# Mutating a minibinder against an MPN domain-containing protein

The binder covers a surface of an MPN domain-containing protein from Planctomycetota that combines a helix, hydrophobic strand residues and an aromatic loop, with charged side chains around the rim. Every structure and outcome described here is a computational prediction, not a measurement.

Target sequence: MLVISAQAVAKIIEEAQRAYPHEGCGMLVGRREGEDFVVTEAPTAANENTDRPKVWYDLSPEDQLRISRDAQKRGLDVIGYYHSHPDHPAAPSEGDRSRAFGSFVYVIASVEKGKYKVMTAWTLDDEMAFPEHTAKFTRVEIK

Starting binder, 64 residues: MTPRERMLRILRRMLRILRRHGRRGEARRAFVREYLRTFALKPIPPGLSEAEARELIEIVVAEA

A model of the two together, with the target as the first chain:
Amino acid sequence: MLVISAQAVAKIIEEAQRAYPHEGCGMLVGRREGEDFVVTEAPTAANENTDRPKVWYDLSPEDQLRISRDAQKRGLDVIGYYHSHPDHPAAPSEGDRSRAFGSFVYVIASVEKGKYKVMTAWTLDDEMAFPEHTAKFTRVEIK
Amino acid sequence: MTPRERMLRILRRMLRILRRHGRRGEARRAFVREYLRTFALKPIPPGLSEAEARELIEIVVAEA
Repeated sequence: MLVISAQAVAKIIEEAQRAYPHEGCGMLVGRREGEDFVVTEAPTAANENTDRPKVWYDLSPEDQLRISRDAQKRGLDVIGYYHSHPDHPAAPSEGDRSRAFGSFVYVIASVEKGKYKVMTAWTLDDEMAFPEHTAKFTRVEIK
Repeated sequence: MTPRERMLRILRRMLRILRRHGRRGEARRAFVREYLRTFALKPIPPGLSEAEARELIEIVVAEA
């Protein structure tokens, strides 16, 4: 289950709309509580874009480390990622599936004609899913 | 595939992404080590200890 703060939801929506018609992206900061993801922050990482939109896995590794260090100083961790789908549904694409791995939670926000519509949350159905494209995203309830 | 082989595939996939970021030599190796220790040990594949996973990280850092 994903428990996400109003502040983090607002940040995801803001970034998703700001980036339109491109993909917005960022990280999810919080803690794991058993099988639950408790997210309190959704910091934005710089996209390594040179005028072409990139998928969410192209987040700057430097920004990812900086966000992780800052979270750890506050007793939190990076526990997931988010990105937006401009003019496409809030569901994992094949590209999303081929790039995801590990025990992170993935949030996808749909933006249609510049306006946020819905967000969904996902985990992998296989804890060590790999490049044979056998892993599937499993829908996670958002509270 | 063995847990060791699974871990090495993850680590090498991450390394390919990290090589694009302009660092060289020991600075690159230090950056790669920190990144892999931060993001690739959550979780460790079943069947590996943390010590074994850290050893595999050093193997991949040497490839950086």

In the starting model, the binder's second helix lays Phe31, Tyr35, Thr38 and Phe39 along the target helix that carries Pro61, Gln64 and Leu65. Its first helix brings Ile10 and Met14 against the target's Phe101. Each mutant is made from the running best and compared with it.

## R20Y

R20Y is predicted to boost binding and becomes the running best. Neither arginine nor tyrosine at this binder loop position holds a steady target contact, but the pose shifts. The binder's Arg13 and Ile17 now pack on the target's Phe101, and Arg13 gains a hydrogen bond to the backbone of target Ala100, while binder Pro43 leaves target Gly102. The benefit is probably indirect, through a better seating of the first helix.

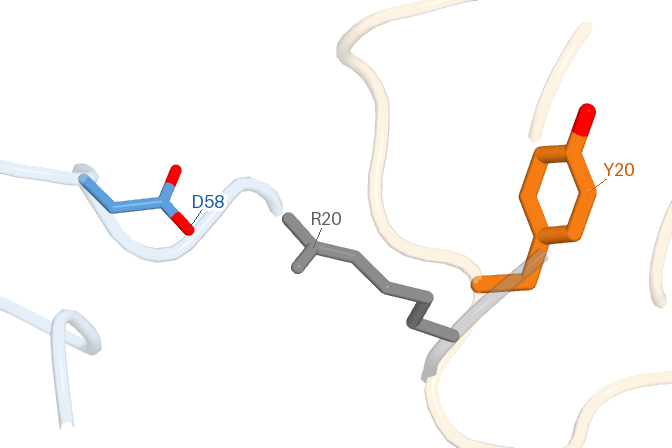
R20Y near the target's Asp58, with the old side chain in gray, the new one in orange and target residues in blue. Each close-up shows one of several predicted models, with close polar atoms joined by dashes; the text counts only contacts that most of the models share.

## R19K + H21L

The R19K + H21L mutant is inferior by the score. In the binder's loop, Arg19 forms a salt bridge with the target's Asp58, which lysine fails to keep despite its charge. Leucine at 21 still packs on target Pro61 but cannot make the histidine's hydrogen bonds to target Glu48 and Glu62. Either polar loss could be responsible.

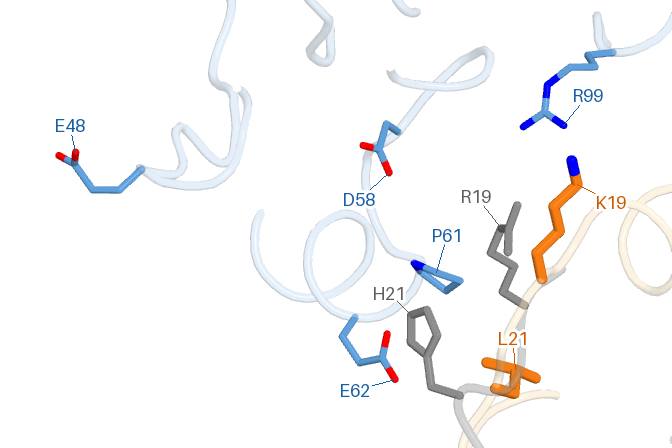
R19K + H21L with the target's Glu48, Asp58, Pro61, Glu62 and Arg99.

## P43L

P43L leaves predicted binding about the same and is not kept. Late in the binder's second helix, proline rests on the target's Ser103, whereas leucine reaches target Phe101 and Phe104. Leucine is a chemically reasonable partner for aromatic rings, yet the new packing brings no clear advantage.

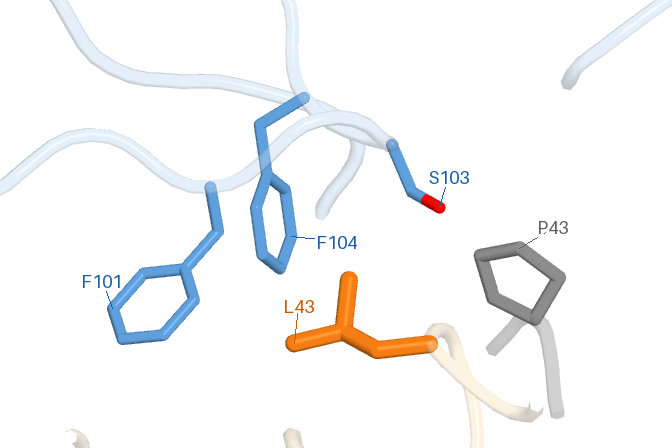
P43L with the target's Phe101, Ser103 and Phe104, the old binder laid onto the new pose.

## I17E + R23N

Together, I17E and R23N are predicted to diminish binding. Position 17, in the binder's first helix, trades packing on the target's Phe101 for a salt bridge with target Arg99. In the loop, the shorter, neutral Asn23 loses the arginine's salt bridge to target Glu62. Binder Arg13 also leaves target Ala100 and Phe101. The new ion pair apparently cannot cover these losses.

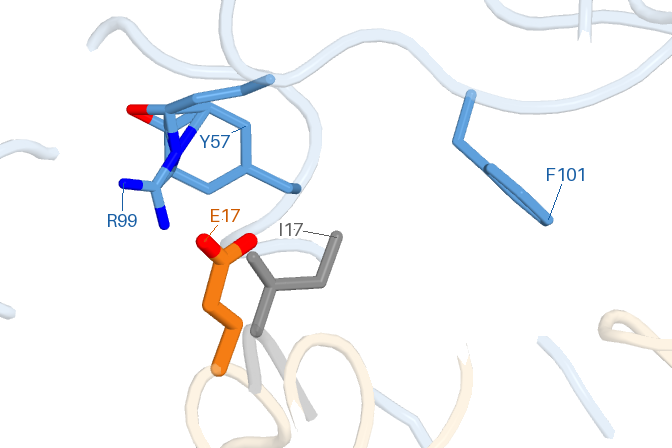
I17E with the target's Tyr57, Arg99 and Phe101.

## L18D

L18D is far inferior by the score. The binder's loop residue Leu18 packs on the target's Pro61, while aspartate finds no steady partner. Binder Arg19 and Tyr20 move onto that proline, and binder Tyr35 loses target Leu65. A short, charged side chain suits the nonpolar proline ring poorly, and the substitution seems to unsettle neighboring packing too.

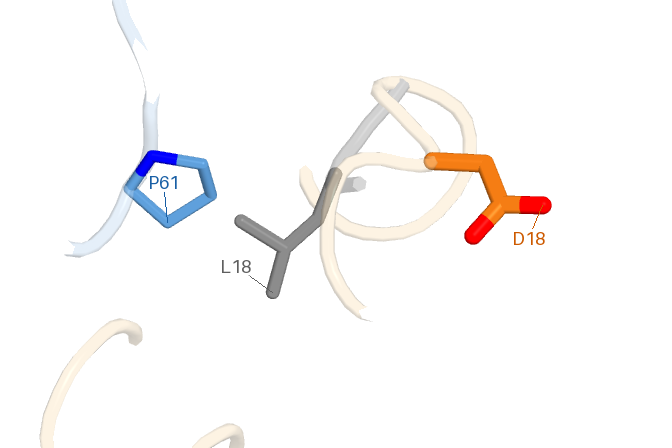
L18D beside the target's Pro61.

## L18S + K42L

For L18S + K42L, the prediction is greatly diminished binding. Serine at binder position 18 only grazes the target's Pro61. In the second helix, Leu42 gives up the lysine's packing and salt bridge with target Asp77 and merely brushes target Ser103. The result fits a need for hydrophobic bulk at 18, although the lost charge at 42 may also contribute.

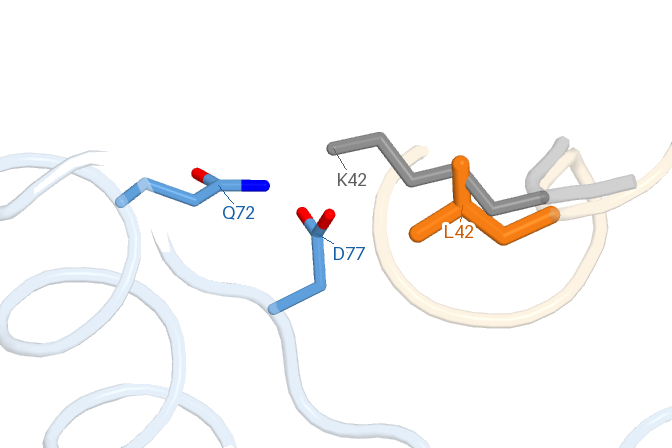
K42L with the target's Gln72 and Asp77.

## I10E + R13F

I10E + R13F, both in the binder's first helix, gives a mutant that is inferior by the score. Ile10 packs on the target's Phe101, Glu127 and Met128, but glutamate offers only a hydrogen bond to the backbone of target Gly102. Phenylalanine at 13 keeps the contact with Phe101 while losing the arginine's hydrogen bonds to the target backbone at Ser98 and Ala100, its salt bridge with Glu127 and its packing on His133. The two effects cannot be separated.

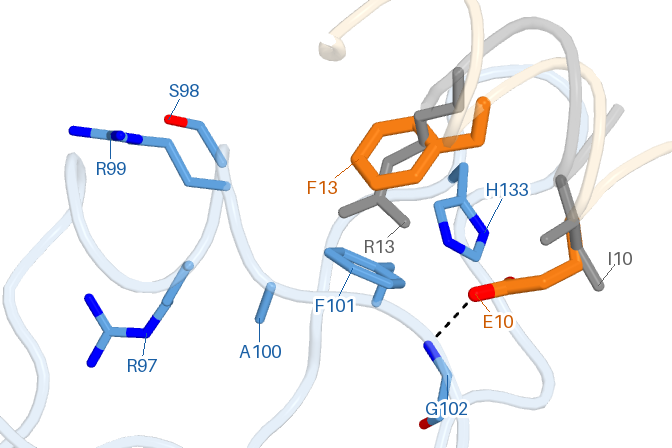
I10E + R13F with the target's Arg97 through Gly102 and His133.

## Y20R + I59E

Y20R + I59E is predicted to diminish binding sharply. Neither binder position has a steady target contact before or after, so contacts do not explain the drop. Restoring Arg20 undoes the earlier favorable mutation, and a charge replacing isoleucine in the third helix might destabilize the binder's own fold.

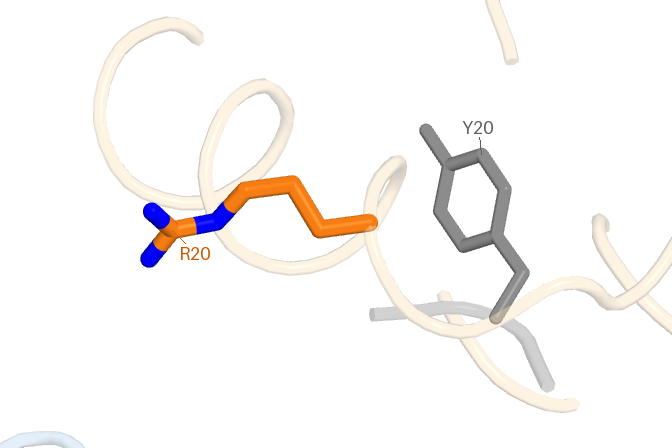
Y20R, with the old binder laid onto the new pose and no target residue close enough to draw.

## F39W

By the score, F39W is inferior to the running best. From the binder's second helix, either ring packs on the target's Met27, Gln64, Ser68, Val78 and Phe104. Elsewhere, however, binder Arg13 loses both its hydrogen bonds to the target backbone and its packing on target Phe101. The larger indole finds no new partner and may nudge the binder out of position.

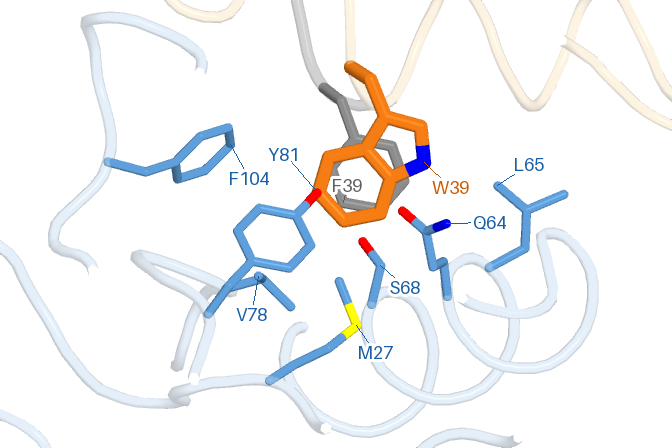
F39W among the target's Met27, Gln64, Leu65, Ser68, Val78, Tyr81 and Phe104.

## R19E

Reversing a loop charge with R19E is predicted to diminish binding. The binder's salt bridge to the target's Asp58 disappears, and glutamate makes no steady contact in its place. Since lysine also misses this bridge, arginine's reach and broad guanidinium group may matter along with its charge.

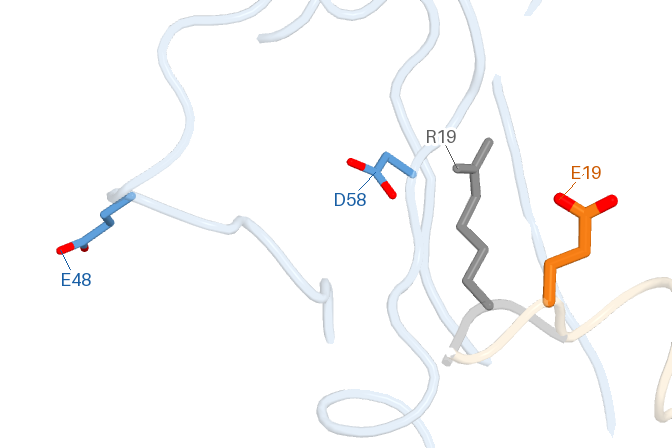
R19E near the target's Glu48 and Asp58.

## E34L + P43R

The E34L + P43R mutant is far inferior by the score. Leucine at binder position 34 preserves packing on the target's Leu65 but forfeits the salt bridge with target Arg69. Arginine at 43 exchanges the proline's packing on target Ser103 for glancing contacts with the target's Phe101 to Phe104 loop and Glu127. The second helix thus loses an ion pair and gains nothing firm, though either mutation could dominate.

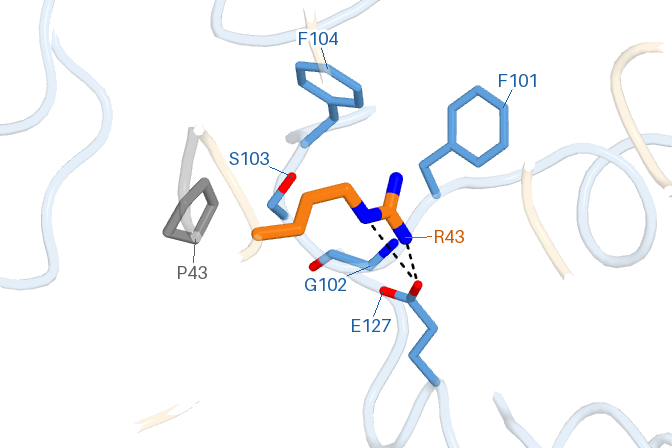
P43R with the target's Phe101, Gly102, Ser103, Phe104 and Glu127.

## I10A

I10A alone greatly diminishes predicted binding. Alanine loses the isoleucine's contacts with the target's Phe101, Glu127 and Met128 and meets target Phe130 instead. Binder Met14 and Ile17 pick up target Pro131, while binder Arg13 loses its backbone hydrogen bonds and its hold on Phe101. Isoleucine's bulk appears to keep the first helix in register.

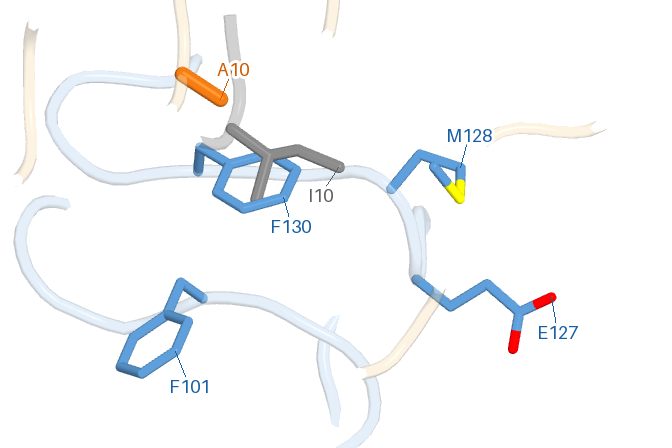
I10A with the target's Phe101, Glu127, Met128 and Phe130.

## M7F + P43L

M7F + P43L is superior by the score, and both mutations join Tyr20 in the running best. Binder Leu43 again leaves the target's Ser103 for Phe101 and Phe104. Binder Lys42 also gains target Phe104, and binder Arg19 reaches target Glu48. Because P43L alone is neutral, the gain seems to need Phe7, by itself or in concert with Leu43. Position 7, in the first helix, has no steady target contact as either residue, so any role, perhaps in internal packing, is presumably indirect.

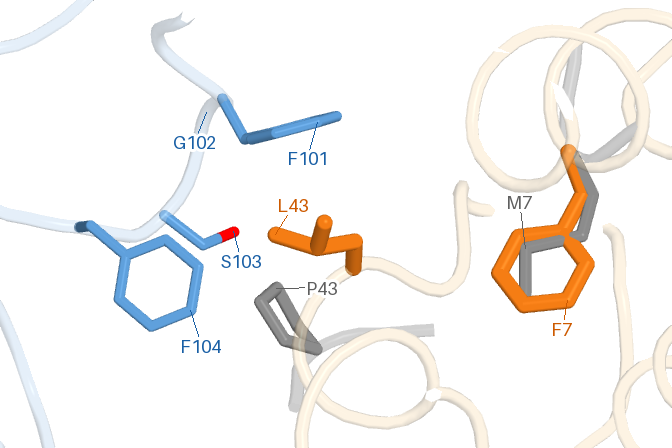
M7F + P43L with the target's Phe101, Gly102, Ser103 and Phe104, the old binder laid onto the new pose.

## M1F

M1F makes no appreciable difference to the score, and the running best stands. The binder's N-terminal residue has no steady target contact as methionine or phenylalanine, so the ring probably has little to engage.

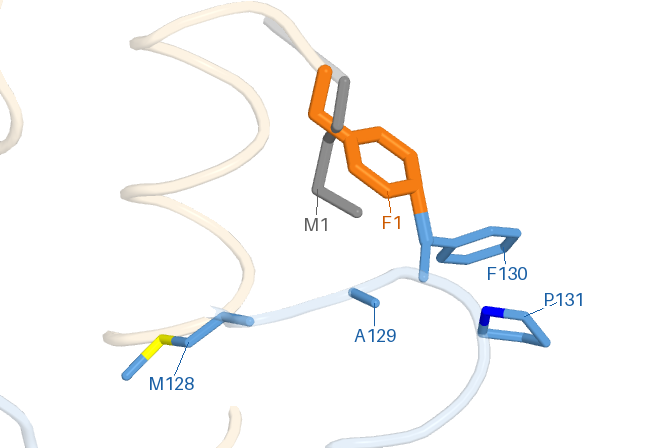
M1F with the target's Met128, Ala129, Phe130 and Pro131.

## H21N + E34I

H21N + E34I is predicted to diminish binding severely, and the mutant cannot be placed reliably on the target. The running best uses His21 to bind the target's Glu48, Glu62 and Pro61, and Glu34 to bind target Leu65 and Arg69. Disturbing both polar anchors is a plausible cause, but the new contacts are unknown.

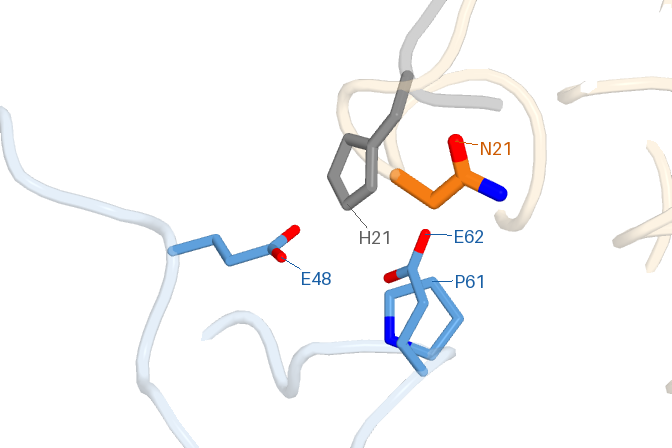
H21N with the target's Glu48, Pro61 and Glu62, the mutant laid onto the earlier design's pose.

## L43F

L43F is inferior by the score. Phenylalanine at binder position 43 keeps the leucine's packing on the target's Phe101 and Phe104 and adds Ser103. The contacts alone do not explain the decline, though a larger, rigid ring may fit this loop less comfortably.

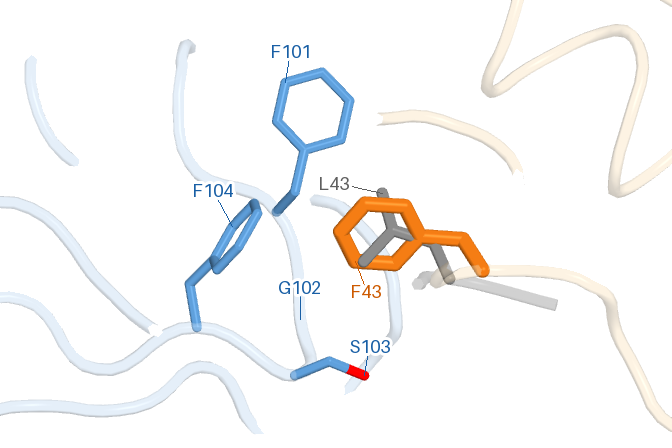
L43F against the target's Phe101, Gly102, Ser103 and Phe104.

## The resulting design

The best design overall carries M7F + R20Y + P43L. It is far superior to the start by the score, and its interface is predicted with confidence.

Final binder: MTPRERFLRILRRMLRILRYHGRRGEARRAFVREYLRTFALKLIPPGLSEAEARELIEIVVAEA

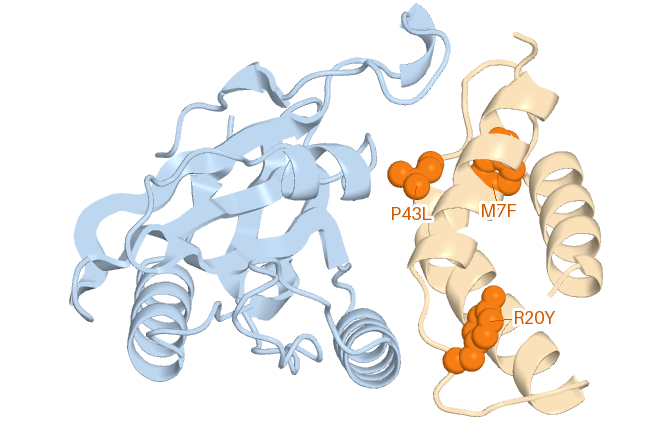
The whole final complex, with the target in pale blue, the binder in pale orange and side chains that differ from the start as orange spheres.

## What this target wants from a binder

The predictions favor well-sized hydrophobic side chains at three sites. The target's Phe101 takes binder Ile10, Met14, Ile17 and Leu43. Target Pro61 takes binder Leu18, with Phe31 and Tyr35 continuing along the helix to Leu65. The patch around target Met27 and Val78 takes binder Phe39.

Around these sites, the models favor complementary polar groups: binder Arg13 for the target backbone at Ala100, Arg19 for Glu48 and Asp58, His21 for Glu48 and Glu62, Arg23 for Glu62, Glu34 for Arg69, and Lys42 for Asp77. Evidence for most of these comes from double mutants, so their individual worth is uncertain. Aromatic residues at binder positions 7 and 20 also appear worth keeping, although neither steadily touches the target.

The predictions argue against small or polar residues at binder positions 10 and 18, an acid at 19, and rings as large as tryptophan at 39 or phenylalanine at 43.